Scientist: Our target is a putative TRM112, a eukaryotic methyltransferase subunit, and the site is a patch of helices, strands and loops. The binder is an antibody Fv.

Target sequence: MRLLTHNFLKCNETQCTGGYPLTIKLDMDSQENIKIIDQDINVEFVKNVLSKVDYDVLYNTAKQFGINLLASYNSDHLEDEEFLNSVHHALFKVHIMEGSLVCPKCNISFPIKDGIPNMLTGNEK

Starting binder: VH: EVQLVQSGAEVKKPGASVKVSCKASGYTFTDHRIHWVRQAPGQGLEWIGGIFPDNGVPYYRRKFQGRVTMTADTSTSTVYMELSSLRSEDTAVYYCAREEYSKYFWSPLIVYWGQGTLVTVSS VL: DVQVTQSPSSLSASVGDRVTITCRSSQSNEKYKDYLYISWYLHKPGKAPQLLIYDTKKRASGVPDRFSGSGSGTDFTLTISSLQPEDFATYYCLQNFLILLTFGQGTKVEIK

Predicted starting complex, target first:
């Protein structure tokens, strides 16, 4: 699961009001739980995604993984190669392979297995 | 000038808890991660965990998960580390350390360290 | 699990000697470029650790040029080109992977 994917995930529980953001739980000490997958930057795609993500969620989630982003940005930063690379690294290159996503509202847990979050509830099997 | 000033030495009995403080000054407290590192007598340096004061989210080495709590108080620019269920092997000098901030730089530097706090756990 | 193995555990040398300390990580800084970093610290009893080298080979401010770092992948070295009396200390490599910090076991440098 990439942090891009995490940014758009909400709780699927029918009695929940769409808990967001989901809390990422994993054992950071296990080498198998996180992969870094190299990927060439697409500057225009990064700029497009920045307009669509909840940046505060990305900023705070990146901190959980030790990734430094600016707390806020302006239009000048959209021409800053180092800023765009930092966003690219956070959004696309970090992959959570094993772990869980926990709703902050209802505490339901969705597993991440092989890098794929399973957002199916007990009713959607 | 960046300074990290820790609370004084403590003597505890097995099974007790200890709470060590680290008061930061000379920089924007919320911009830098704070790590906790210890050294037991005759042993090497051991990373315990850390915290980013901006959002107060801690992270711990697996070995310490469940016994350690790290918190940050932005009103006093102070980080705390509490270690519970103390054992004799927890006798150590405990350091807080500030990770250098770079807007776009991921290479961690730890330049600024507290003076250390001796915690002695005696039976 | 991440392992950082440092060698030797101790050594004895004379003033003026060239000293080499090695650090091996279970993770590659080429595989994890921009997420995994190696640094070197000096530690004397009763004092806080002192940064010597960061990002494999960059000297910290005020560190003498007799200290140099090198390596890539999983294997890294700290070299002291001409040992001085003030260089009696324990030396640690530190791996930073994302938020995680892992110290090597340390190398105690003693003068004969």
């Amino acid at each position: 699961m990439r942090l891009l994917t995490h940014n758009f995930l909400k709780c699927n529980e029918t009695q929940c009001t769409g808990g967001y953001p989901l809390t990422i739980k994993l054992d950071m000490d296990s080498q198998e739980n996180i992969k870094i997958i190299d990927q060439d930057i697409n500057v225009e795609f990064v700029k497009n995604v920045l307009s669509k993500v909840d940046y505060d969620v990305l900023y705070n989630t990146a901190k959980q993984f030790g990734i430094n982003l600016l707390a806020s940005y302006n239009s000048d930063h959209l021409e800053d190669e180092e800023f765009l690379n930092s966003v690219h690294h956070a959004l696309f290159k970090v992959h959570i392979m094993e772990g869980s996503l926990v709703c902050p509202k209802c505490n339901i847990s969705f597993p991440i297995k092989d890098g794929i979050p399973n957002m199916l509830t007990g009713n959607e099997k | 000038e960046v300074q990290l000033v820790q609370s004084g030495a403590e003597v505890k009995k097995p099974g007790a808890s200890v709470k060590v403080s680290c008061k930061a000054s000379g920089y924007t407290f919320t911009d830098h991660r704070i790590h906790w590192v210890r050294q037991a007598p005759g042993q090497g340096l051991e990373w315990i965990g850390g915290i980013f004061p901006d959002n107060g989210v801690p992270y711990y080495r697996r070995k310490f998960q469940g016994r350690v709590t790290m918190t940050a108080d932005t009103s006093t620019s102070t980080v705390y580390m509490e270690l519970s269920s103390l054992r004799s092997e927890d006798t150590a000098v405990y350091y807080c350390a500030r990770e250098e901030y770079s807007k776009y730089f991921w290479s961690p530097l730890i330049v600024y360290w507290g003076q250390g706090t001796l915690v002695t756990v005696s039976s | 699990d991440v392992q950082v193995t440092q060698s030797p555990s101790s050594l004895s040398a004379s003033v003026g000697d060239r000293v080499t300390i090695t650090c091996r990580s279970s993770q590659s800084n080429e595989k994890y470029k921009d997420y995994l970093y190696i640094s070197w610290y000096l530690h004397k009893p009763g004092k806080a650790p002192q940064l010597l080298i960061y990002d494999t080979k960059k000297r910290a401010s005020g560190v003498p040029d007799r200290f140099s770092g090198s390596g890539s992948g999983t294997d890294f070295t700290l070299t002291i080109s001409s040992l001085q009396p003030e260089d009696f200390a324990t030396y640690y490599c530190l791996q930073n992977f994302l938020i995680l910090l892992t110290f090597g076991q340390g190398t105690k440098v003693e003068i004969k």

Colleague: The complexes are computer models, so both structures and binding outcomes are predicted rather than measured. Binder residues are marked HC or LC, for heavy or light chain, and unmarked residues are the target's. Each chain is numbered sequentially. Every candidate is made from the parent sequence, the best design so far.

Scientist: What would you expect HC R33D + LC L100F to do to binding?

Colleague: Probably weaken it greatly. HC R33 touches G66 and hydrogen-bonds to N68, while LC L100 rests on M28. The candidate has no reliable pose, so neither the charge reversal nor the larger ring can be singled out.

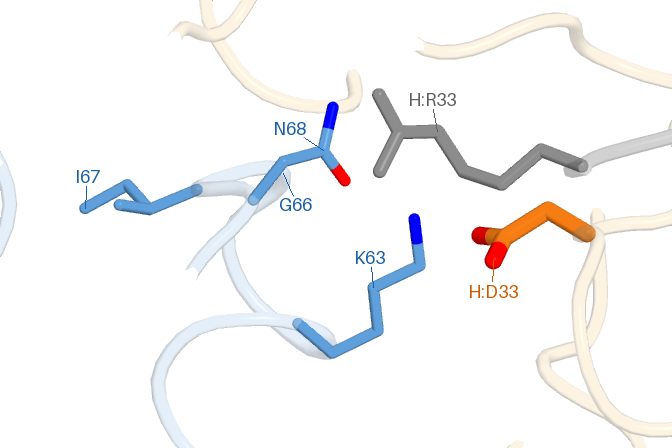
HC R33D near K63, G66, I67 and N68, with the old side chain gray, the new orange and target residues blue. Here and below, any dashes link polar atoms that lie close in one sampled model; only those that persist from model to model count as bonds in the text.

Scientist: Does HC K103Q improve on the parent sequence?

Colleague: No, predicted binding declines. The lysine only grazes N68, and glutamine makes no lasting contact, although LC Q27 gains a hydrogen bond to Q31. These contacts don't explain the decline.

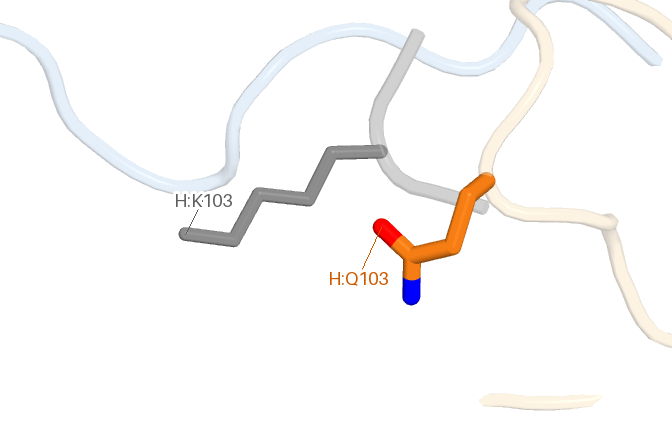
HC K103Q, with the old binder overlaid on the new pose and no target residue close enough to draw.

Scientist: Suppose HC W106F + LC D34G + LC I99R is introduced. What happens?

Colleague: Binding likely weakens sharply, and the pose becomes uncertain. Beforehand, HC W106 brushes I67 and N68, LC D34 meets H89, and LC I99 sits against F65 and G66. A charge beside nonpolar F65 may be costly, but it isn't tested alone.

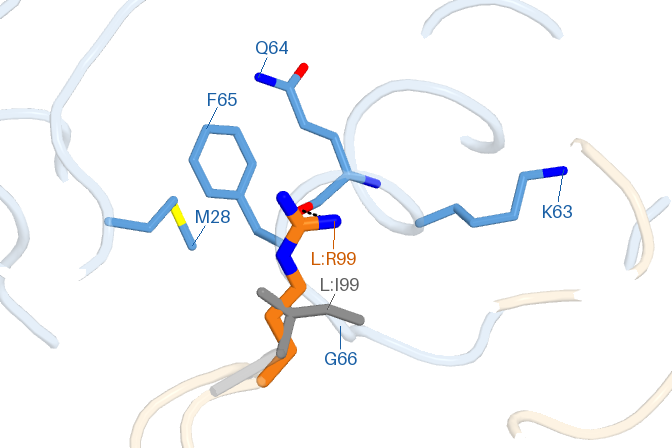
LC I99R near M28 and K63 through G66.

Scientist: Does HC Y104V + LC Y32F compromise binding?

Colleague: Yes, severely in the prediction, with no dependable pose. HC Y104 lies against L70, E82 and F83 and hydrogen-bonds to D80, while LC Y32 touches I36. Losing one ring and both hydroxyls could unsettle these contacts.

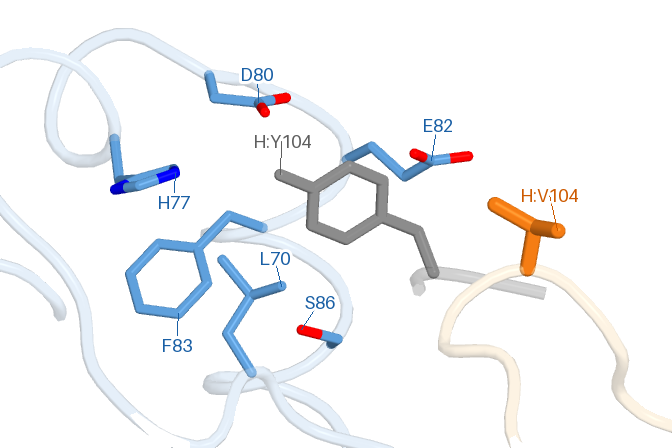
HC Y104V near L70, D80, E82 and F83.

Scientist: Should HC F52V + HC K103G + LC I99N keep, gain or lose binding?

Colleague: Likely keep it, so the parent sequence stays. HC V52 retains the K63 contact and adds Q64, and the HC G103 backbone bonds to N68. LC N99 trades packing against F65 and G66 for hydrogen bonds to the K63 and Q64 backbone. The polar gains may offset lost packing.

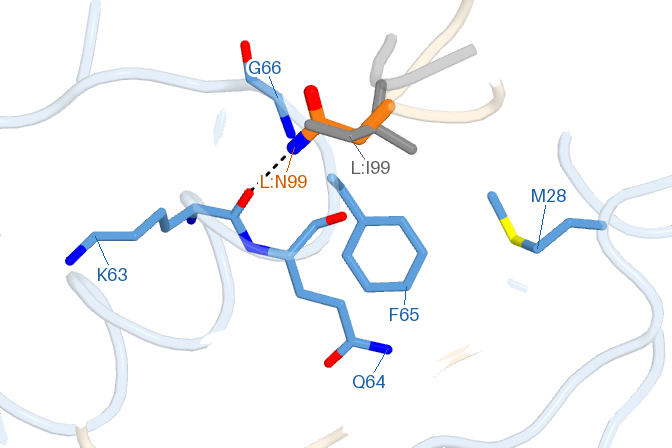
LC I99N near M28 and K63 through G66.

Scientist: What does HC N55Q + HC W106Y + LC L98D do to the complex?

Colleague: It greatly weakens the modelled complex, leaving no trustworthy pose. Both original HC residues make only glancing contacts, whereas LC L98 nestles against M28 and I34. Aspartate plausibly suits those greasy neighbours poorly, though the other substitutions may contribute.

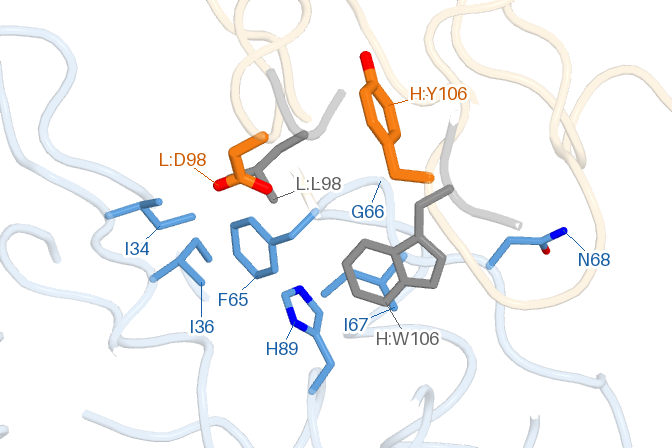
LC L98D + HC W106Y near I34, I36, F65, I67, N68 and H89.

Scientist: What would you expect from LC Q27L + LC D34L?

Colleague: Probably much weaker binding. LC Q27 meets Q31 and LC D34 meets H89. Leucines may match these polar partners badly, but there is no credible pose to check.

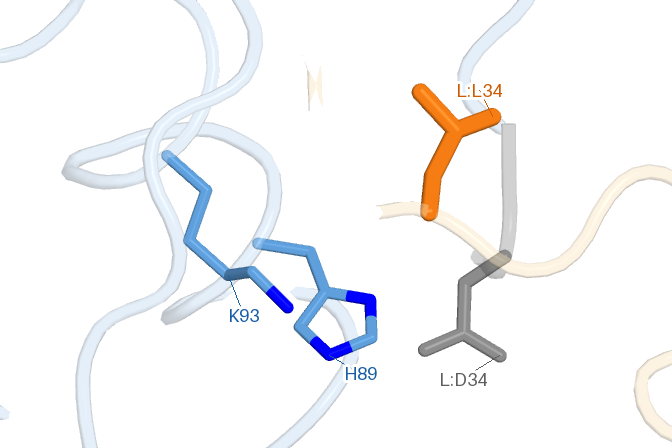
LC D34L overlaid on the earlier design's pose, near H89 and K93.

Scientist: Does LC Y35F + LC L100F bind better than the parent sequence?

Colleague: Yes, predicted binding improves, and both substitutions carry forward. LC F35 loses the hydrogen bond to the H89 backbone but still contacts I36, H89, K93 and V94, suggesting the ring is enough. LC F100 reaches S30, Q31 and I34 in place of leucine's M28. Either substitution could be responsible.

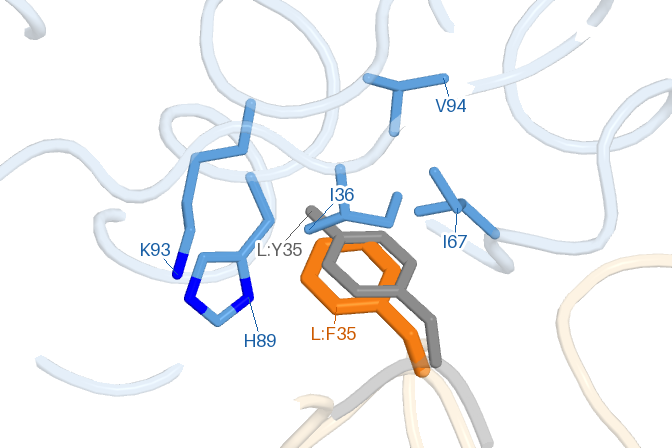
LC Y35F near I36, I67, H89, K93 and V94.

Scientist: Suppose HC R33N comes next. What happens?

Colleague: Binding likely improves, and this becomes the parent sequence. The arginine, by now bonded to the backbone of K63 and Q64, gives way to an asparagine that keeps the K63 bond. HC F52 gains contact with N60, and HC Y101 with K63. A small neutral residue may let those rings settle closer.

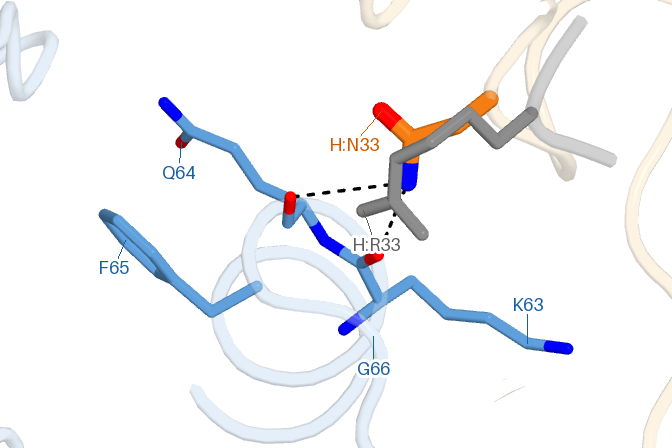
HC R33N near K63, Q64, F65 and G66.

Scientist: Tell me if LC I99Q compromises binding.

Colleague: Yes, the predicted loss is large. Glutamine keeps isoleucine's F65 contact, adds Q64 and G66, and bonds to the K63 backbone. However, HC Y101 and HC P108 lose G66, and HC F52 loses Q64, so its gains may come at their expense.

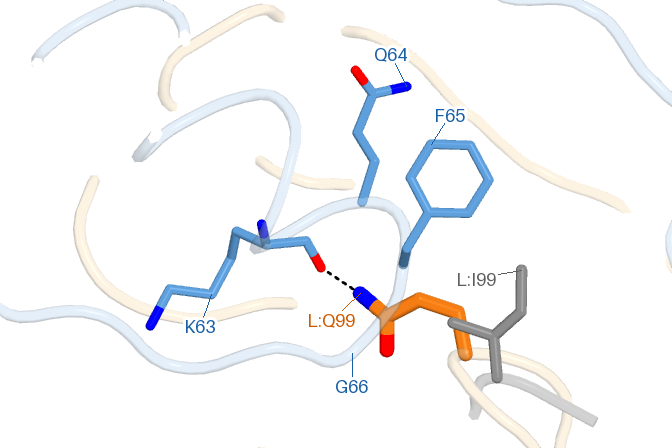
LC I99Q near K63, Q64, F65 and G66.

Scientist: Is HC N55L + LC F97V + LC F100Q expected to keep, gain or lose binding?

Colleague: Likely lose a great deal, and no convincing pose emerges. Leucine cannot reproduce HC N55's side-chain hydrogen bonding, which may sacrifice the link to Q64. The two LC rings that together cover S30, Q31, I34 and I36 also disappear. Any of these losses might matter.

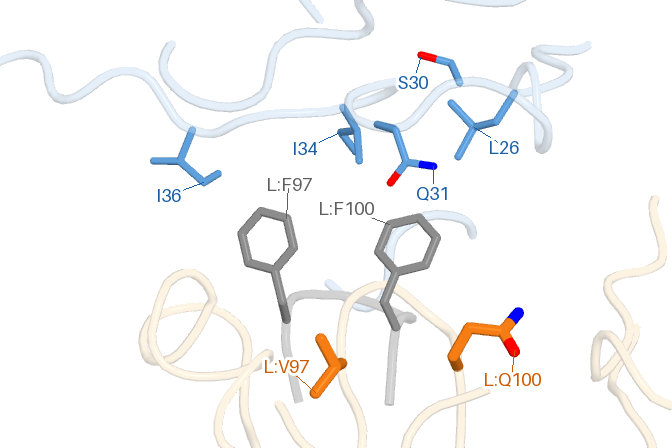
LC F97V + LC F100Q near L26, S30, Q31, I34 and I36.

Scientist: What does LC I99L do to the strength of the complex?

Colleague: It is predicted to weaken it greatly. Leucine spreads from F65 onto Q64 and G66, while HC P108 loses G66 and LC F100 loses Q31 and I34. Since leucine and isoleucine are isomers, shape seems to count here beyond hydrophobicity.

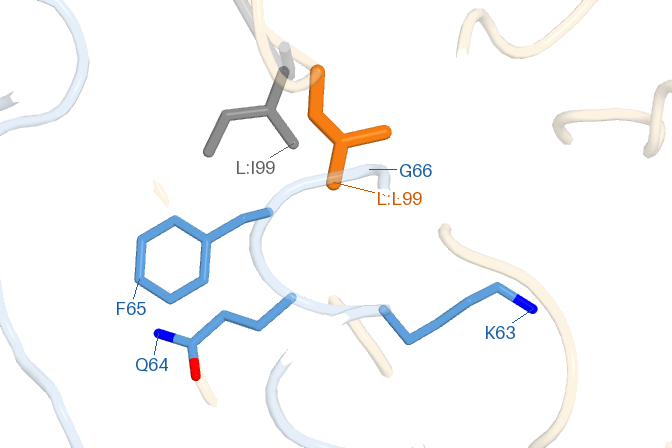
LC I99L near K63, Q64, F65 and G66.

Scientist: What would you expect HC D54G + HC P58A + LC D34G to do?

Colleague: Probably strengthen binding, so all three join the parent sequence. The glycines give up HC D54's hydrogen bond to N60 and LC D34's contact with H89, while HC position 58 has no steady partner before or after. The HC S102 and HC F105 backbones gain bonds to N68, and LC K31 forms a salt bridge with E32. More flexible loops might allow this rearrangement.

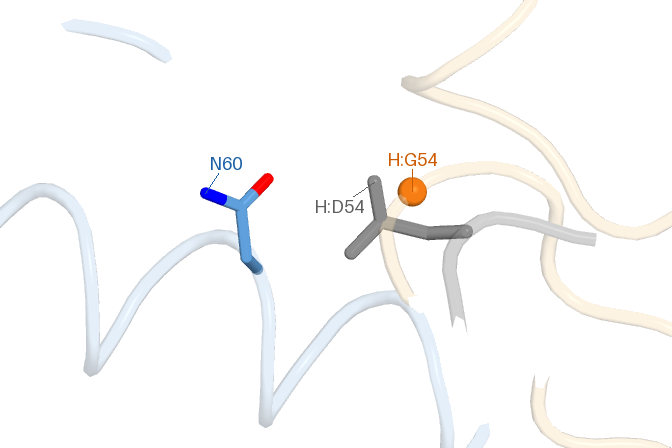
HC D54G near N60.

Scientist: Does HC F52W + HC P108H + LC I99M improve binding?

Colleague: No, predicted binding is on a par, and the parent sequence stays. HC W52 adds Y59 contact and bonds to N60, HC H108 bonds to the G66 backbone, and LC M99 keeps F65 while reaching M28. Losing both backbone bonds to N68 and HC N55's bond to Q64 may cancel those gains.

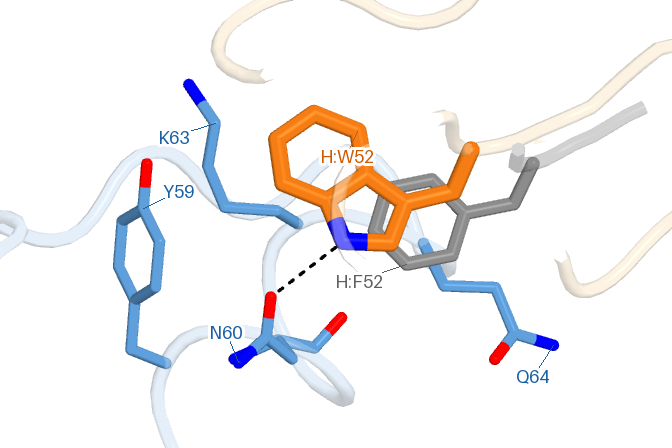
HC F52W near Y59, N60, K63 and Q64.

Scientist: Suppose the binder carries HC D31S + HC Y101F + LC I99F. What then?

Colleague: Binding probably weakens. Both phenylalanines preserve their predecessors' contacts, while HC S31 exchanges aspartate's hydrogen bond to Y59 for a backbone bond to K63. The E32 salt bridge and HC F105's bond to N68 vanish, so lost polar contacts may be responsible.

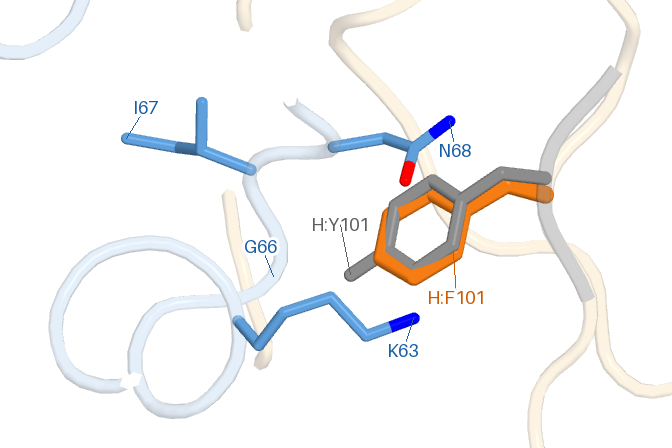
HC Y101F near K63, G66, I67 and N68.

Scientist: Does HC Y104I + HC F105L compromise binding?

Colleague: It doesn't; predicted binding strengthens, and both are kept. HC position 104 now has no stable contact with either side chain, and HC L105 loses the backbone bond to N68. Elsewhere, HC N55 gains N60, HC V57 gains Q64, and HC R62 forms a salt bridge with D29. The benefit appears indirect.

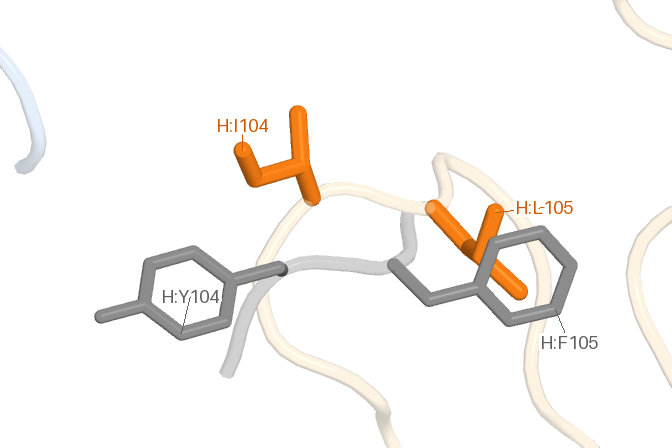
HC Y104I + HC F105L, with the old binder overlaid on the new pose and no target residue close enough to draw.

Scientist: Should HC N33Y + HC A58Y keep, gain or lose binding?

Colleague: Likely lose much of it. At HC position 33, the hydrogen bond moves from the K63 backbone to that of Q64. HC Y58 loses a backbone bond to K25 that alanine has by now acquired, and contacts with M28, Y59 and N60 slip elsewhere. The added bulk may displace the heavy chain.

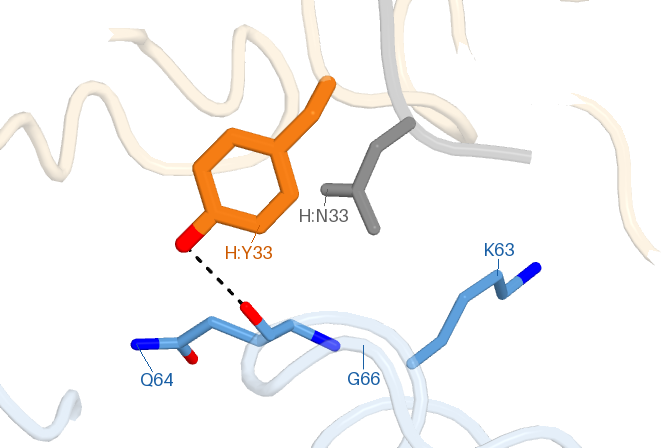
HC N33Y near K63, Q64 and G66.

Scientist: Which design is best overall?

Colleague: The one carrying HC R33N + HC D54G + HC P58A + HC Y104I + HC F105L + LC D34G + LC Y35F + LC L100F. It is predicted to bind far better than the start, with a confidently modelled interface.

Its sequence is: VH: EVQLVQSGAEVKKPGASVKVSCKASGYTFTDHNIHWVRQAPGQGLEWIGGIFPGNGVAYYRRKFQGRVTMTADTSTSTVYMELSSLRSEDTAVYYCAREEYSKILWSPLIVYWGQGTLVTVSS VL: DVQVTQSPSSLSASVGDRVTITCRSSQSNEKYKGFLYISWYLHKPGKAPQLLIYDTKKRASGVPDRFSGSGSGTDFTLTISSLQPEDFATYYCLQNFLIFLTFGQGTKVEIK

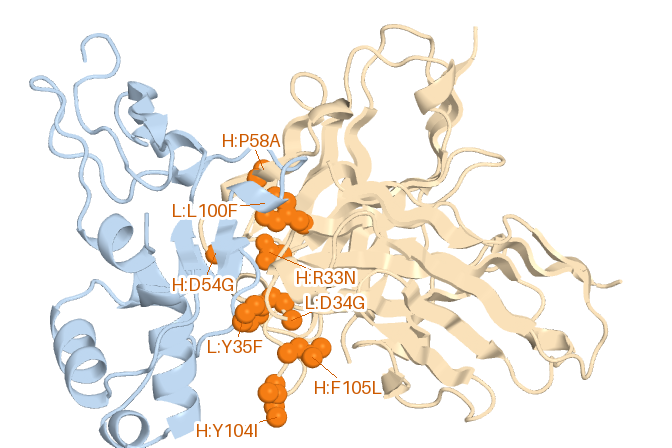
The final complex, with the target pale blue, the binder pale orange and side chains that differ from the start as orange spheres.

Scientist: So what does this target want from a binder?

Colleague: The predictions favor hydrophobic cover over M28, I34, I36 and F65, supplied by rings at LC F35, LC F97 and LC F100 and by aliphatic LC L98 and LC I99. Around K63 and Q64, they favor compact hydrogen-bonding residues at HC D31, HC N33 and HC N55, beside the rings of HC F52 and HC Y101. Positive HC R61 and HC R62 complement the acidic D27 and D29 loop.

They argue most directly against leucine or glutamine at LC position 99, and for asparagine over arginine at HC position 33. Charges at LC positions 98 and 99, removing the rings at LC 97 and 100, and tyrosines at HC 33 and 58 also look unfavorable, though only in combined substitutions. Above all, they discourage gaining contacts at one position while dislodging the packing around it.